A nanobody against a cupin domain protein

The surface this nanobody covers is made mostly of loops, with a helical stretch at one side and a short piece of strand at the other. It mixes prolines and aromatic rings with charged side chains, and belongs to a cupin domain-containing protein from Pseudomonadota.

Target sequence: MTGPKIYRWSELPREDVRPGVSRTAFRGENSVMVMNWLEPGMEKRPHSHPFEQLAYILSGRVRFEIGDEVVEVGAGEVLRIPPDVVHCGEAMGDEVAVNLDVFAPPRADYLHLTRYQDEDFG

Starting nanobody: QVQLQESGGGLVQAGGSLRLSCVASGRTIEDDYTVWFRQAPGKERKFVAAIYKEYTVYAESVKGRFTISRDNAKNTVHLQMNSLKPEDTAVYYCHSYDVDTYDQYWGKGTQVTVSS

The two are predicted to dock like this:
């Protein structure tokens, strides 16, 4: 019997991106969600990309530098990072920050993290 | 010096086909995240298709009509565009992204014009 599958973020395959940063992903047909774990003391890596990024903080606090602005975002808060704007985030305090990013359309460079969904999509 | 050079654009009648190429020099793009974007005059740049390793993604408006592929021997990414519509008229840009360093590269674009 095949029906909807329920996944748990904590059980998904996770990759280490850089010191203090790891992530996993979950895809739909027209979007991808990327869950990031940001350790205190993490390596900051300012960057930009030609895609907007919707960032939701699930737990902890993250300091975002977005262009010339600096904001601190905590659990339950969201923000939009426009395309082509240089940004970086860093975990604040002594706890791991958990940040969910949403991209639509999906970024192909995250799809290797979603192979566990291949049976759902055929 | 890294360069991306698009080619293959032109004028075509609706229903026709074009094949765009993006040739890279100065780096190997086999493991890059490579994207075709398009931009019509006065409009925002729009995502068309992307390729990373064996993974491809398409904008909904082009699914089933466009195909992205990569020829590693020629360090080239292609966009095969079939069943073209006037709405596909735009400058098409190749973008390549190094997923490890976050370095980005853009081509200068190639014009595609689809007449009705």
């Amino acid at each position: 019997m095949t029906g909807p599958k329920i996944y748990r973020w904590s059980e998904l395959p996770r990759e280490d991106v850089r010191p203090g940063v790891s992530r996993t992903a979950f895809r739909g047909e027209n979007s991808v969600m990327v869950m990031n774990w940001l350790e205190p003391g993490m390596e900051k890596r300012p960057h930009s990309h030609p895609f907007e990024q919707l960032a939701y903080i699930l737990s902890g606090r993250v300091r975002f530098e977005i262009g010339d602005e600096v904001v601190e975002v905590g659990a339950g808060e969201v923000l939009r990072i426009p395309p082509d704007v240089v940004h970086c985030g860093e975990a604040m305090g002594d706890e791991v920050a958990v940040n969910l990013d949403v991209f639509a359309p999906p970024r192909a460079d995250y799809l290797h993290l979603t192979r566990y969904q291949d049976e759902d999509f055929g | 010096q890294v360069q991306l050079q698009e080619s293959g654009g032109g004028l075509v009648q609706a229903g026709g086909s074009l094949r765009l190429s993006c040739v890279a020099s100065g780096r190997t793009i086999e493991d890059d995240y490579t994207v075709w974007f398009r931009q019509a005059p006065g409009k925002e740049r729009k995502f068309v298709a992307a390729i990373y390793k064996e993974y491809t993604v398409y904008a909904e408006s082009v699914k089933g009509r466009f195909t992205i592929s990569r020829d590693n021997a020629k360090n080239t990414v292609h966009l095969q565009m079939n069943s073209l519509k006037p709405e596909d008229t735009a400058v098409y840009y190749c973008h390549s992204y190094d997923v490890d360093t976050y370095d980005q590269y853009w081509g200068k674009g190639t014009q595609v014009t689809v007449s009705s």

Every structure and outcome here is a model's prediction, plausible but untested by experiment. Residues are numbered sequentially along each chain, without an antibody numbering scheme. Each trial mutates the incumbent, the best design so far, and is judged against it.

Trial 1 makes D100->K in CDR3, where the aspartate has a backbone hydrogen bond to target R45. The mutation is predicted to be tolerated, with no real gain, and the incumbent stays. Lysine keeps the bond, and a contact made through the backbone probably cares little about side-chain charge.

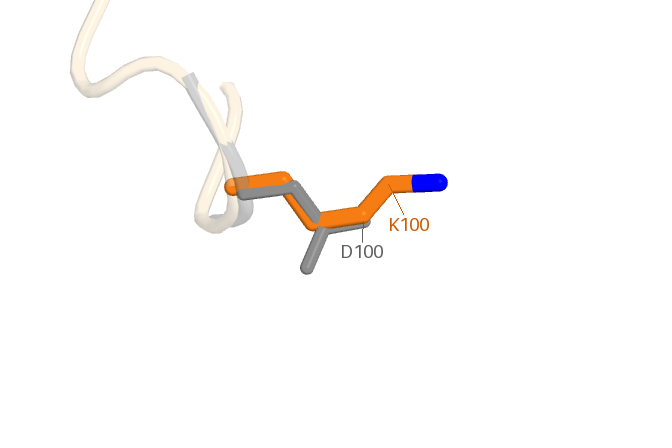
D100->K, with the old side chain gray and the new one orange; target residues, blue in these close-ups, are too distant to appear here. Dashes in these pictures mark polar contacts in a single prediction; the text goes by what most predictions agree on, which may be fewer bonds.

Trial 2 makes Y52->T in CDR2, replacing a ring that lies against target A108 and D109. The calculation has no preference, so tyrosine stays. Threonine reaches both residues, suggesting that the ring is dispensable. Nearby, binder Y55 trades its hydrogen bond to target R115 for bonds to D118 and the L111 backbone.

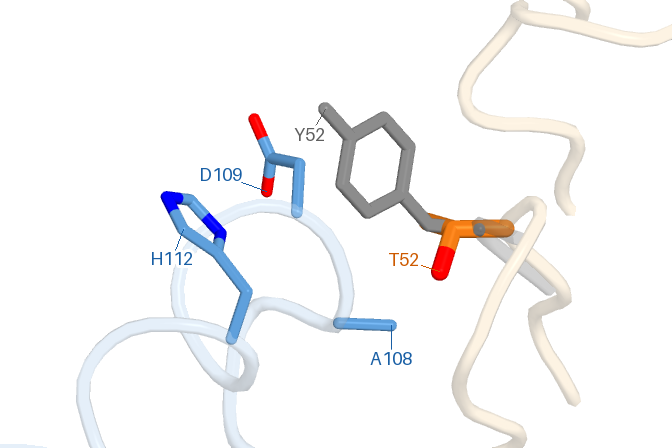
Y52->T with target A108, D109 and H112.

Trial 3 combines Y55->L in CDR2 with Y102->N in CDR3. Y55 rests on target L111 and H112 and hydrogen-bonds to R115, while Y102 rests on target R45 and H47 and hydrogen-bonds to R18. The pair is predicted to be severely damaging and is dropped. The model cannot place the binder reliably, so there are no new contacts to interpret.

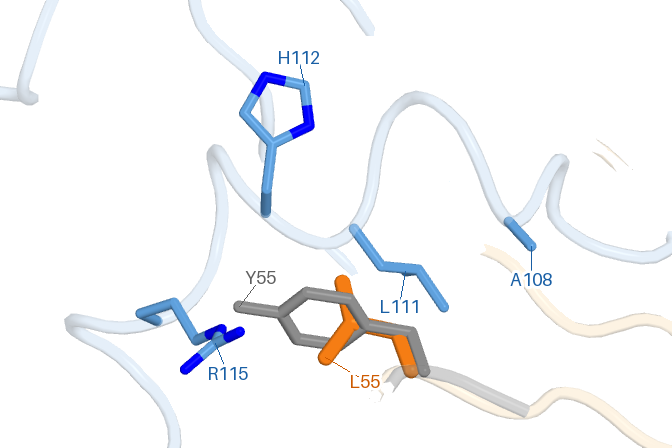
Y55->L with target A108, L111, H112 and R115.

Trial 4 makes H95->I and V99->Y, at CDR3 positions touching target P50 and D109 respectively. The modelled interaction gets weaker. Y99 stays on D109 and adds hydrogen bonds to target E15 and R23, but I95 finds no lasting partner. Binder W106 also leaves P50, although Y97 moves onto it, and binder Q104 loses its bond to the target S48 backbone. Disturbing this loop may cost more than the new bonds return.

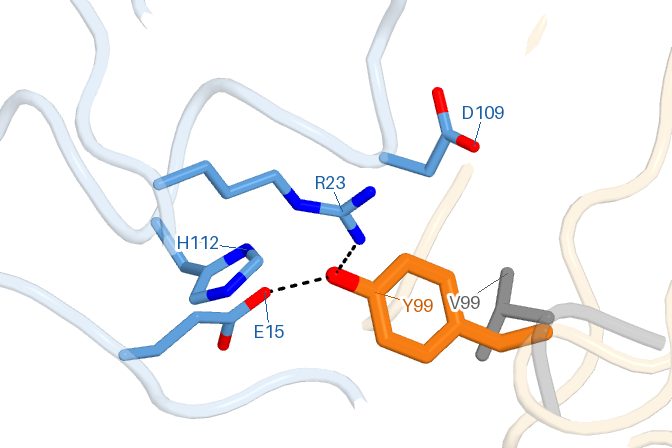
V99->Y with target E15, R23, D109 and H112.

Trial 5 pairs Y33->W in CDR1 with Y102->N. Y33 lies against target F51, R107, A108 and D109, and Y102 spans target R18, R45 and H47. Predicted affinity is essentially unchanged, and neither mutation is kept. Tryptophan gives up A108, asparagine holds only H47, and binder D100 loses its backbone bond. Since N102 is acceptable here, suspicion for trial 3 shifts toward L55 or the combination.

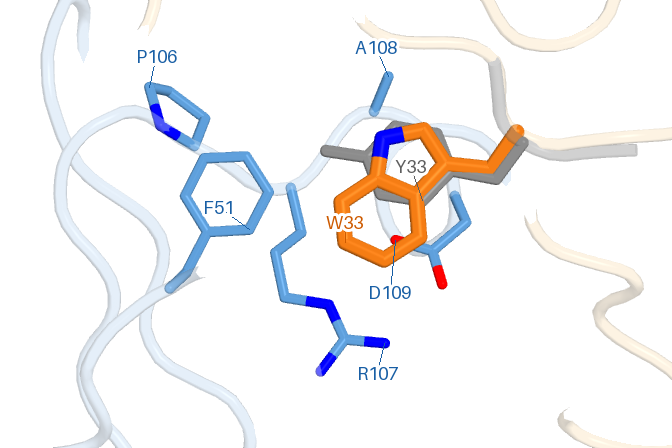
Y33->W with target F51, P106, R107, A108 and D109.

Trial 6 makes A50->L in CDR2, where alanine only grazes target A108, and H95->L, where histidine meets target P50. The calculation strongly disfavors the pair. No dependable binding arrangement emerges, leaving the cause open.

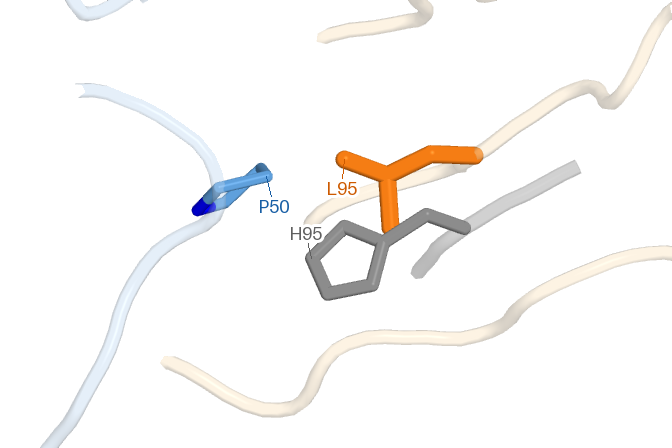
H95->L with target P50.

Trial 7 makes Q104->N in CDR3. The glutamine hydrogen-bonds to both the side chain and the backbone of target S48. This mutation is expected to enhance affinity, and it enters the incumbent. Asparagine keeps just the backbone bond, so extra bonding cannot explain the gain. Perhaps the shorter amide fits this loop with less strain.

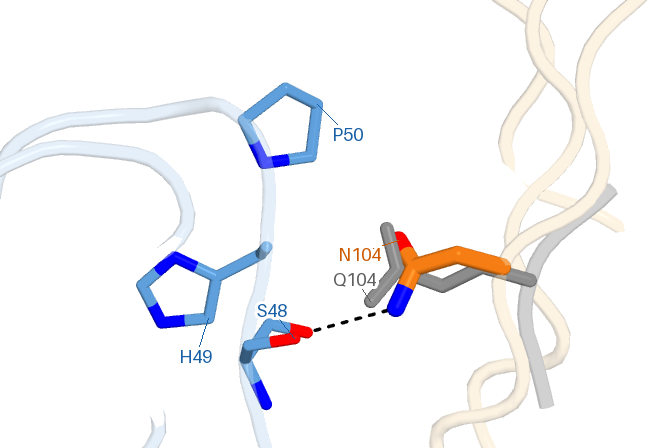
Q104->N with target S48, H49 and P50.

Trial 8 makes V99->T, where valine sits against target D109. By the score the designs are level, and valine stays. Threonine has nearly the same shape and makes the same contact, so its hydroxyl apparently adds little.

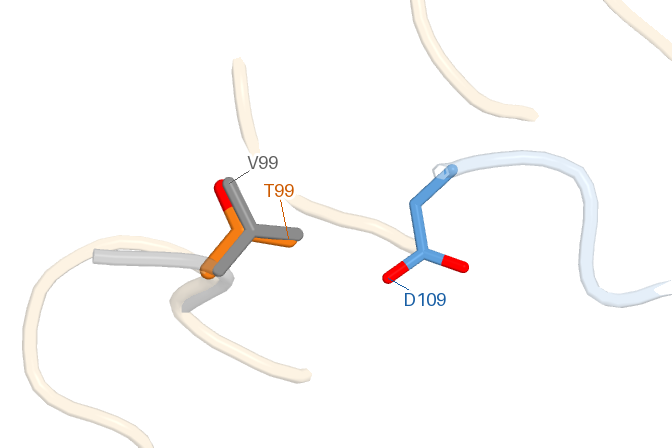
V99->T with target D109.

Trial 9 combines Y55->F with Y102->I. Y55 now lies along target L111, H112 and R115, hydrogen-bonding to the last, and Y102 still bonds to target R18 while resting on R45 and H47. The pair is expected to reduce affinity. Both replacements preserve the packing but lose the hydrogen bond to an arginine. Those polar links may matter, though their contributions cannot be separated.

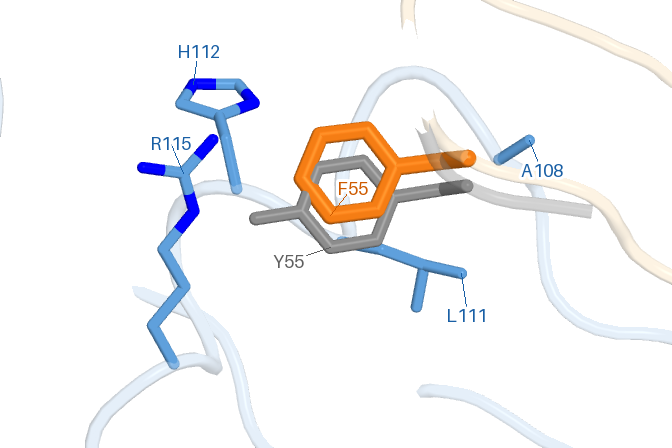
Y55->F with target A108, L111, H112 and R115.

Trial 10 makes N104->R, replacing the amide bonded to the target S48 backbone. The result is inferior by the score, so asparagine stays. Arginine hydrogen-bonds to S48, lies against S48 and H49, and forms a salt bridge with target D84, yet binder Y97 loses its contact with H49. The long side chain plausibly crowds a site better suited to a short one.

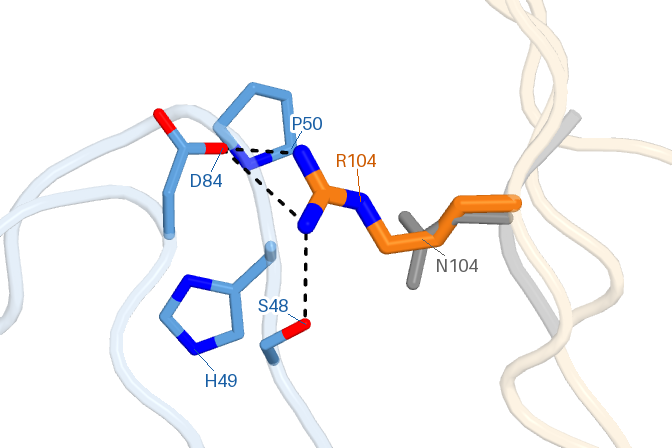
N104->R with target S48, H49, P50 and D84.

Trial 11 makes A50->L and D100->S. The alanine lightly brushes target A108, and the aspartate's backbone bonds to target R45. The modelled interaction gets much weaker. Leucine presses on A108, and serine scarcely reaches R45. Binder V57 comes off A108 and Y97 off target H49, while binder Y33 and F47 pick up new contacts. This rearrangement suggests that leucine is too bulky, though serine may contribute.

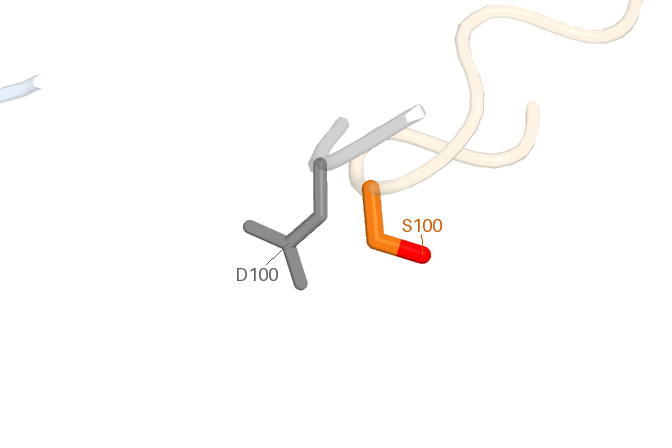
D100->S, with no target residue near enough to draw.

Trial 12 tries D100->K on the current incumbent, where aspartate retains its backbone bond to target R45. The calculation is indifferent, and the mutation is not kept. This time lysine only skims R45, hinting that the bond itself is worth little.

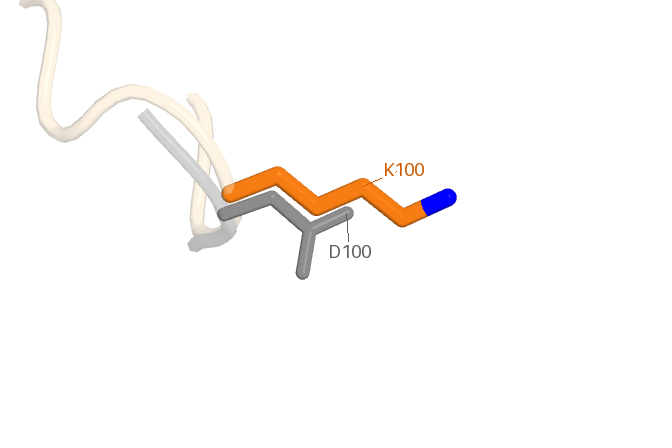
D100->K, with no target residue within drawing range.

Trial 13 joins V99->T and D100->K, at the positions contacting target D109 and R45. Together they are predicted to be tolerated, without displacing the incumbent. Both contacts survive, consistent with a permissive stretch of CDR3.

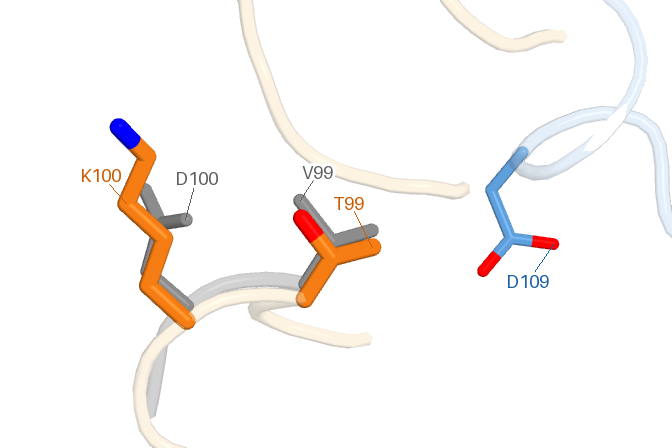
V99->T and D100->K with target D109.

Trial 14 makes Y52->D, where the ring covers target A108 and D109, and Y97->F in CDR3, where it meets target H49. The pair is predicted to be damaging. D52 retains its contacts but puts an acid beside D109. F97 only brushes target S48, H49 and R107, and binder Y33 loses a hydrogen bond to the A108 backbone. Charge repulsion or looser packing could each be responsible.

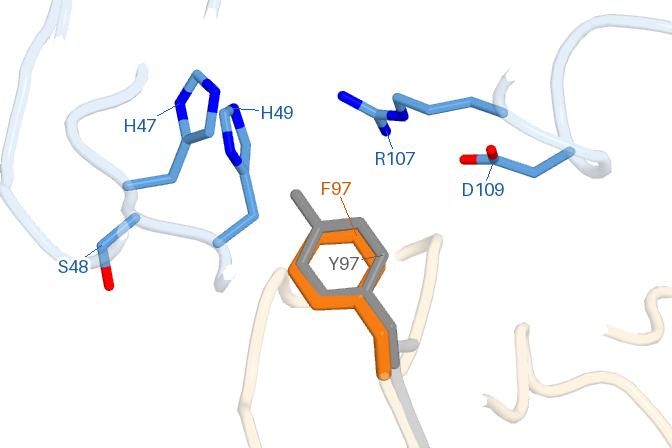
Y97->F with target H47, S48, H49, R107 and D109.

Trial 15 combines A50->L, on the fringe of target A108, with Y52->L, which replaces the ring over A108 and D109. A large fall in affinity is expected. L52 keeps both contacts, while L50 just grazes target P106 and A108. Binder V57 again leaves A108, and Y33 leaves D109 and switches its hydrogen bond from the A108 backbone to that of P106. Every design with L50 has fared badly, which implicates its bulk, although it has never been tried alone.

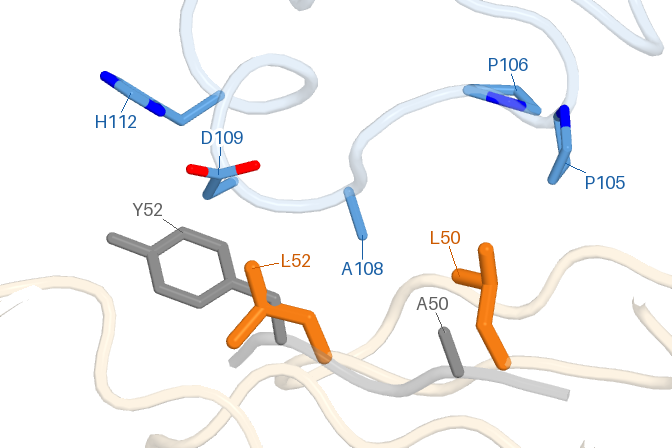
A50->L and Y52->L with target P105, P106, A108, D109 and H112.

Trial 16 makes E54->Q and Y55->L in CDR2. E54 forms a salt bridge with target R115, and Y55 hydrogen-bonds to that arginine while lying along it, L111 and H112. The calculation disfavors the change. Glutamine hardly reaches R115 and leucine keeps only L111, so releasing the arginine from both partners is the likely cost.

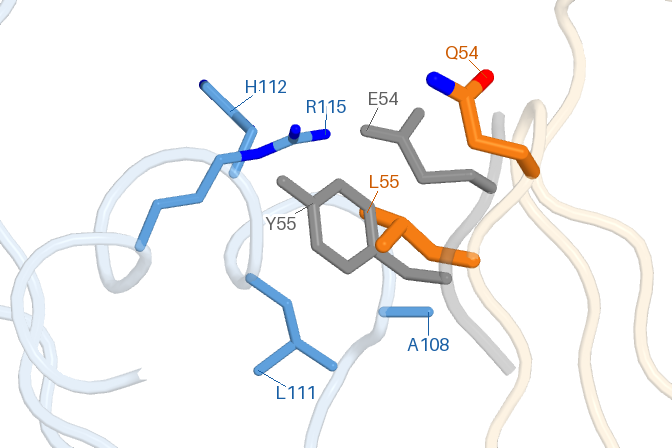
E54->Q and Y55->L with target A108, L111, H112 and R115.

Trial 17 makes Y33->E and Y102->D. Y33 covers target F51, R107, A108 and D109 and bonds to the A108 backbone, while Y102 engages target R18, R45 and H47. The modelled interaction gets much stronger, and both mutations join the incumbent. E33 keeps the backbone bond and the contacts with A108 and D109, despite sharing the latter's charge, and D102 touches only H47. These contacts do not explain the gain, though shedding a ring may relieve crowding.

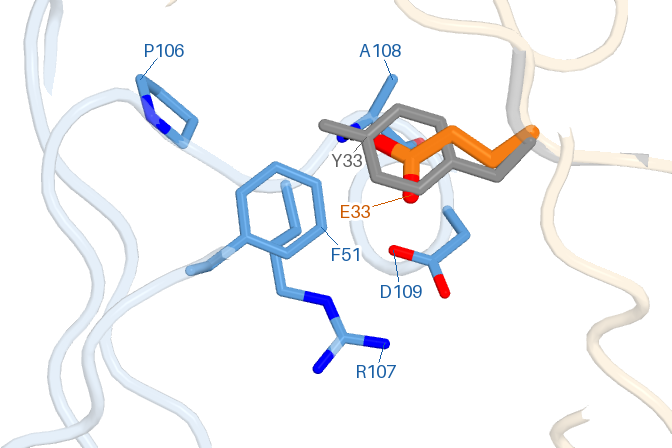
Y33->E with target F51, P106, R107, A108 and D109.

Trial 18 makes E33->S and D102->Y, replacing the glutamate beside target A108 and D109 and the aspartate on target H47. The pair is predicted to be advantageous and becomes the incumbent. Serine touches D109 without a charge clash, and tyrosine recovers its bond to target R18 and its packing on R45 and H47. Either could drive this step. However, the design differs from the trial 7 incumbent only at position 33, which isolates serine as a large predicted improvement over tyrosine.

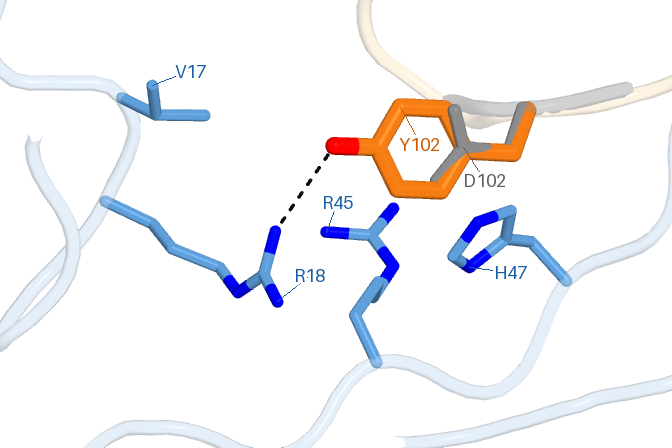
D102->Y with target V17, R18, R45 and H47.

Trial 19 makes Y55->D, removing the ring that lines target L111, H112 and R115 and hydrogen-bonds to the arginine. Predicted affinity holds steady, so tyrosine stays. Aspartate keeps L111 and forms a salt bridge with R115, which probably offsets the lost packing and is something neither leucine nor phenylalanine can do.

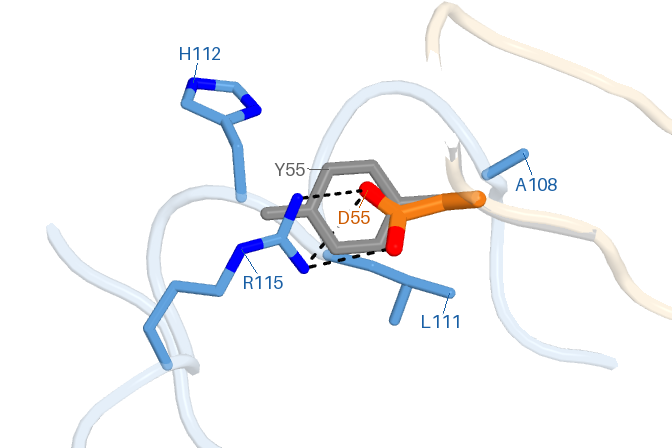
Y55->D with target A108, L111, H112 and R115.

The best design overall comes from trial 18. It carries Y33->S and Q104->N, has a confidently modelled interface, and is far superior to the start by the score.

Final nanobody: QVQLQESGGGLVQAGGSLRLSCVASGRTIEDDSTVWFRQAPGKERKFVAAIYKEYTVYAESVKGRFTISRDNAKNTVHLQMNSLKPEDTAVYYCHSYDVDTYDNYWGKGTQVTVSS

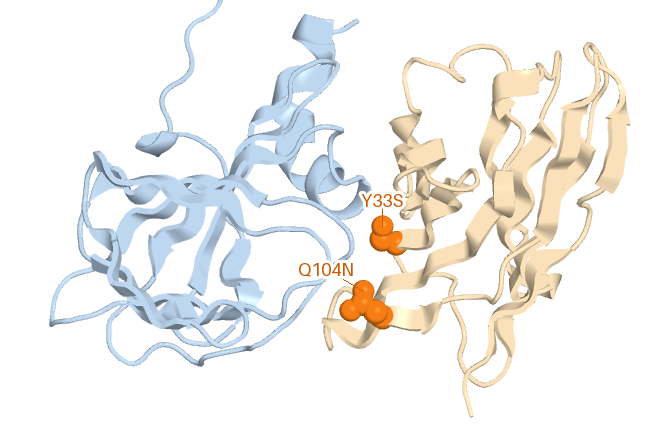
The final complex, with the target pale blue, the binder pale orange and the side chains changed from the start as orange spheres.

The predictions favor a binder with a small polar residue at position 33, beside target D109, and a short amide at 104, against the target S48 backbone. They favor polar partners for target R115, with glutamate at 54 and tyrosine or aspartate at 55. Tyrosine at 102 engages target R18, R45 and H47, though strong designs are possible without it, and positions 99 and 100 accept some variation.

The rest of the modelled interface rests on binder F37, H95 and W106 around target P50, V35 on F51, Y97 on H49, F47 on P105, and Y52 and V57 around A108, with a salt bridge from binder R45 to target D84. The calculations argue against arginine at 104 and, on the evidence of paired mutations only, against leucine at 50, aliphatic residues at 95, purely hydrophobic ones at 55, and aspartate at 52 with phenylalanine at 97.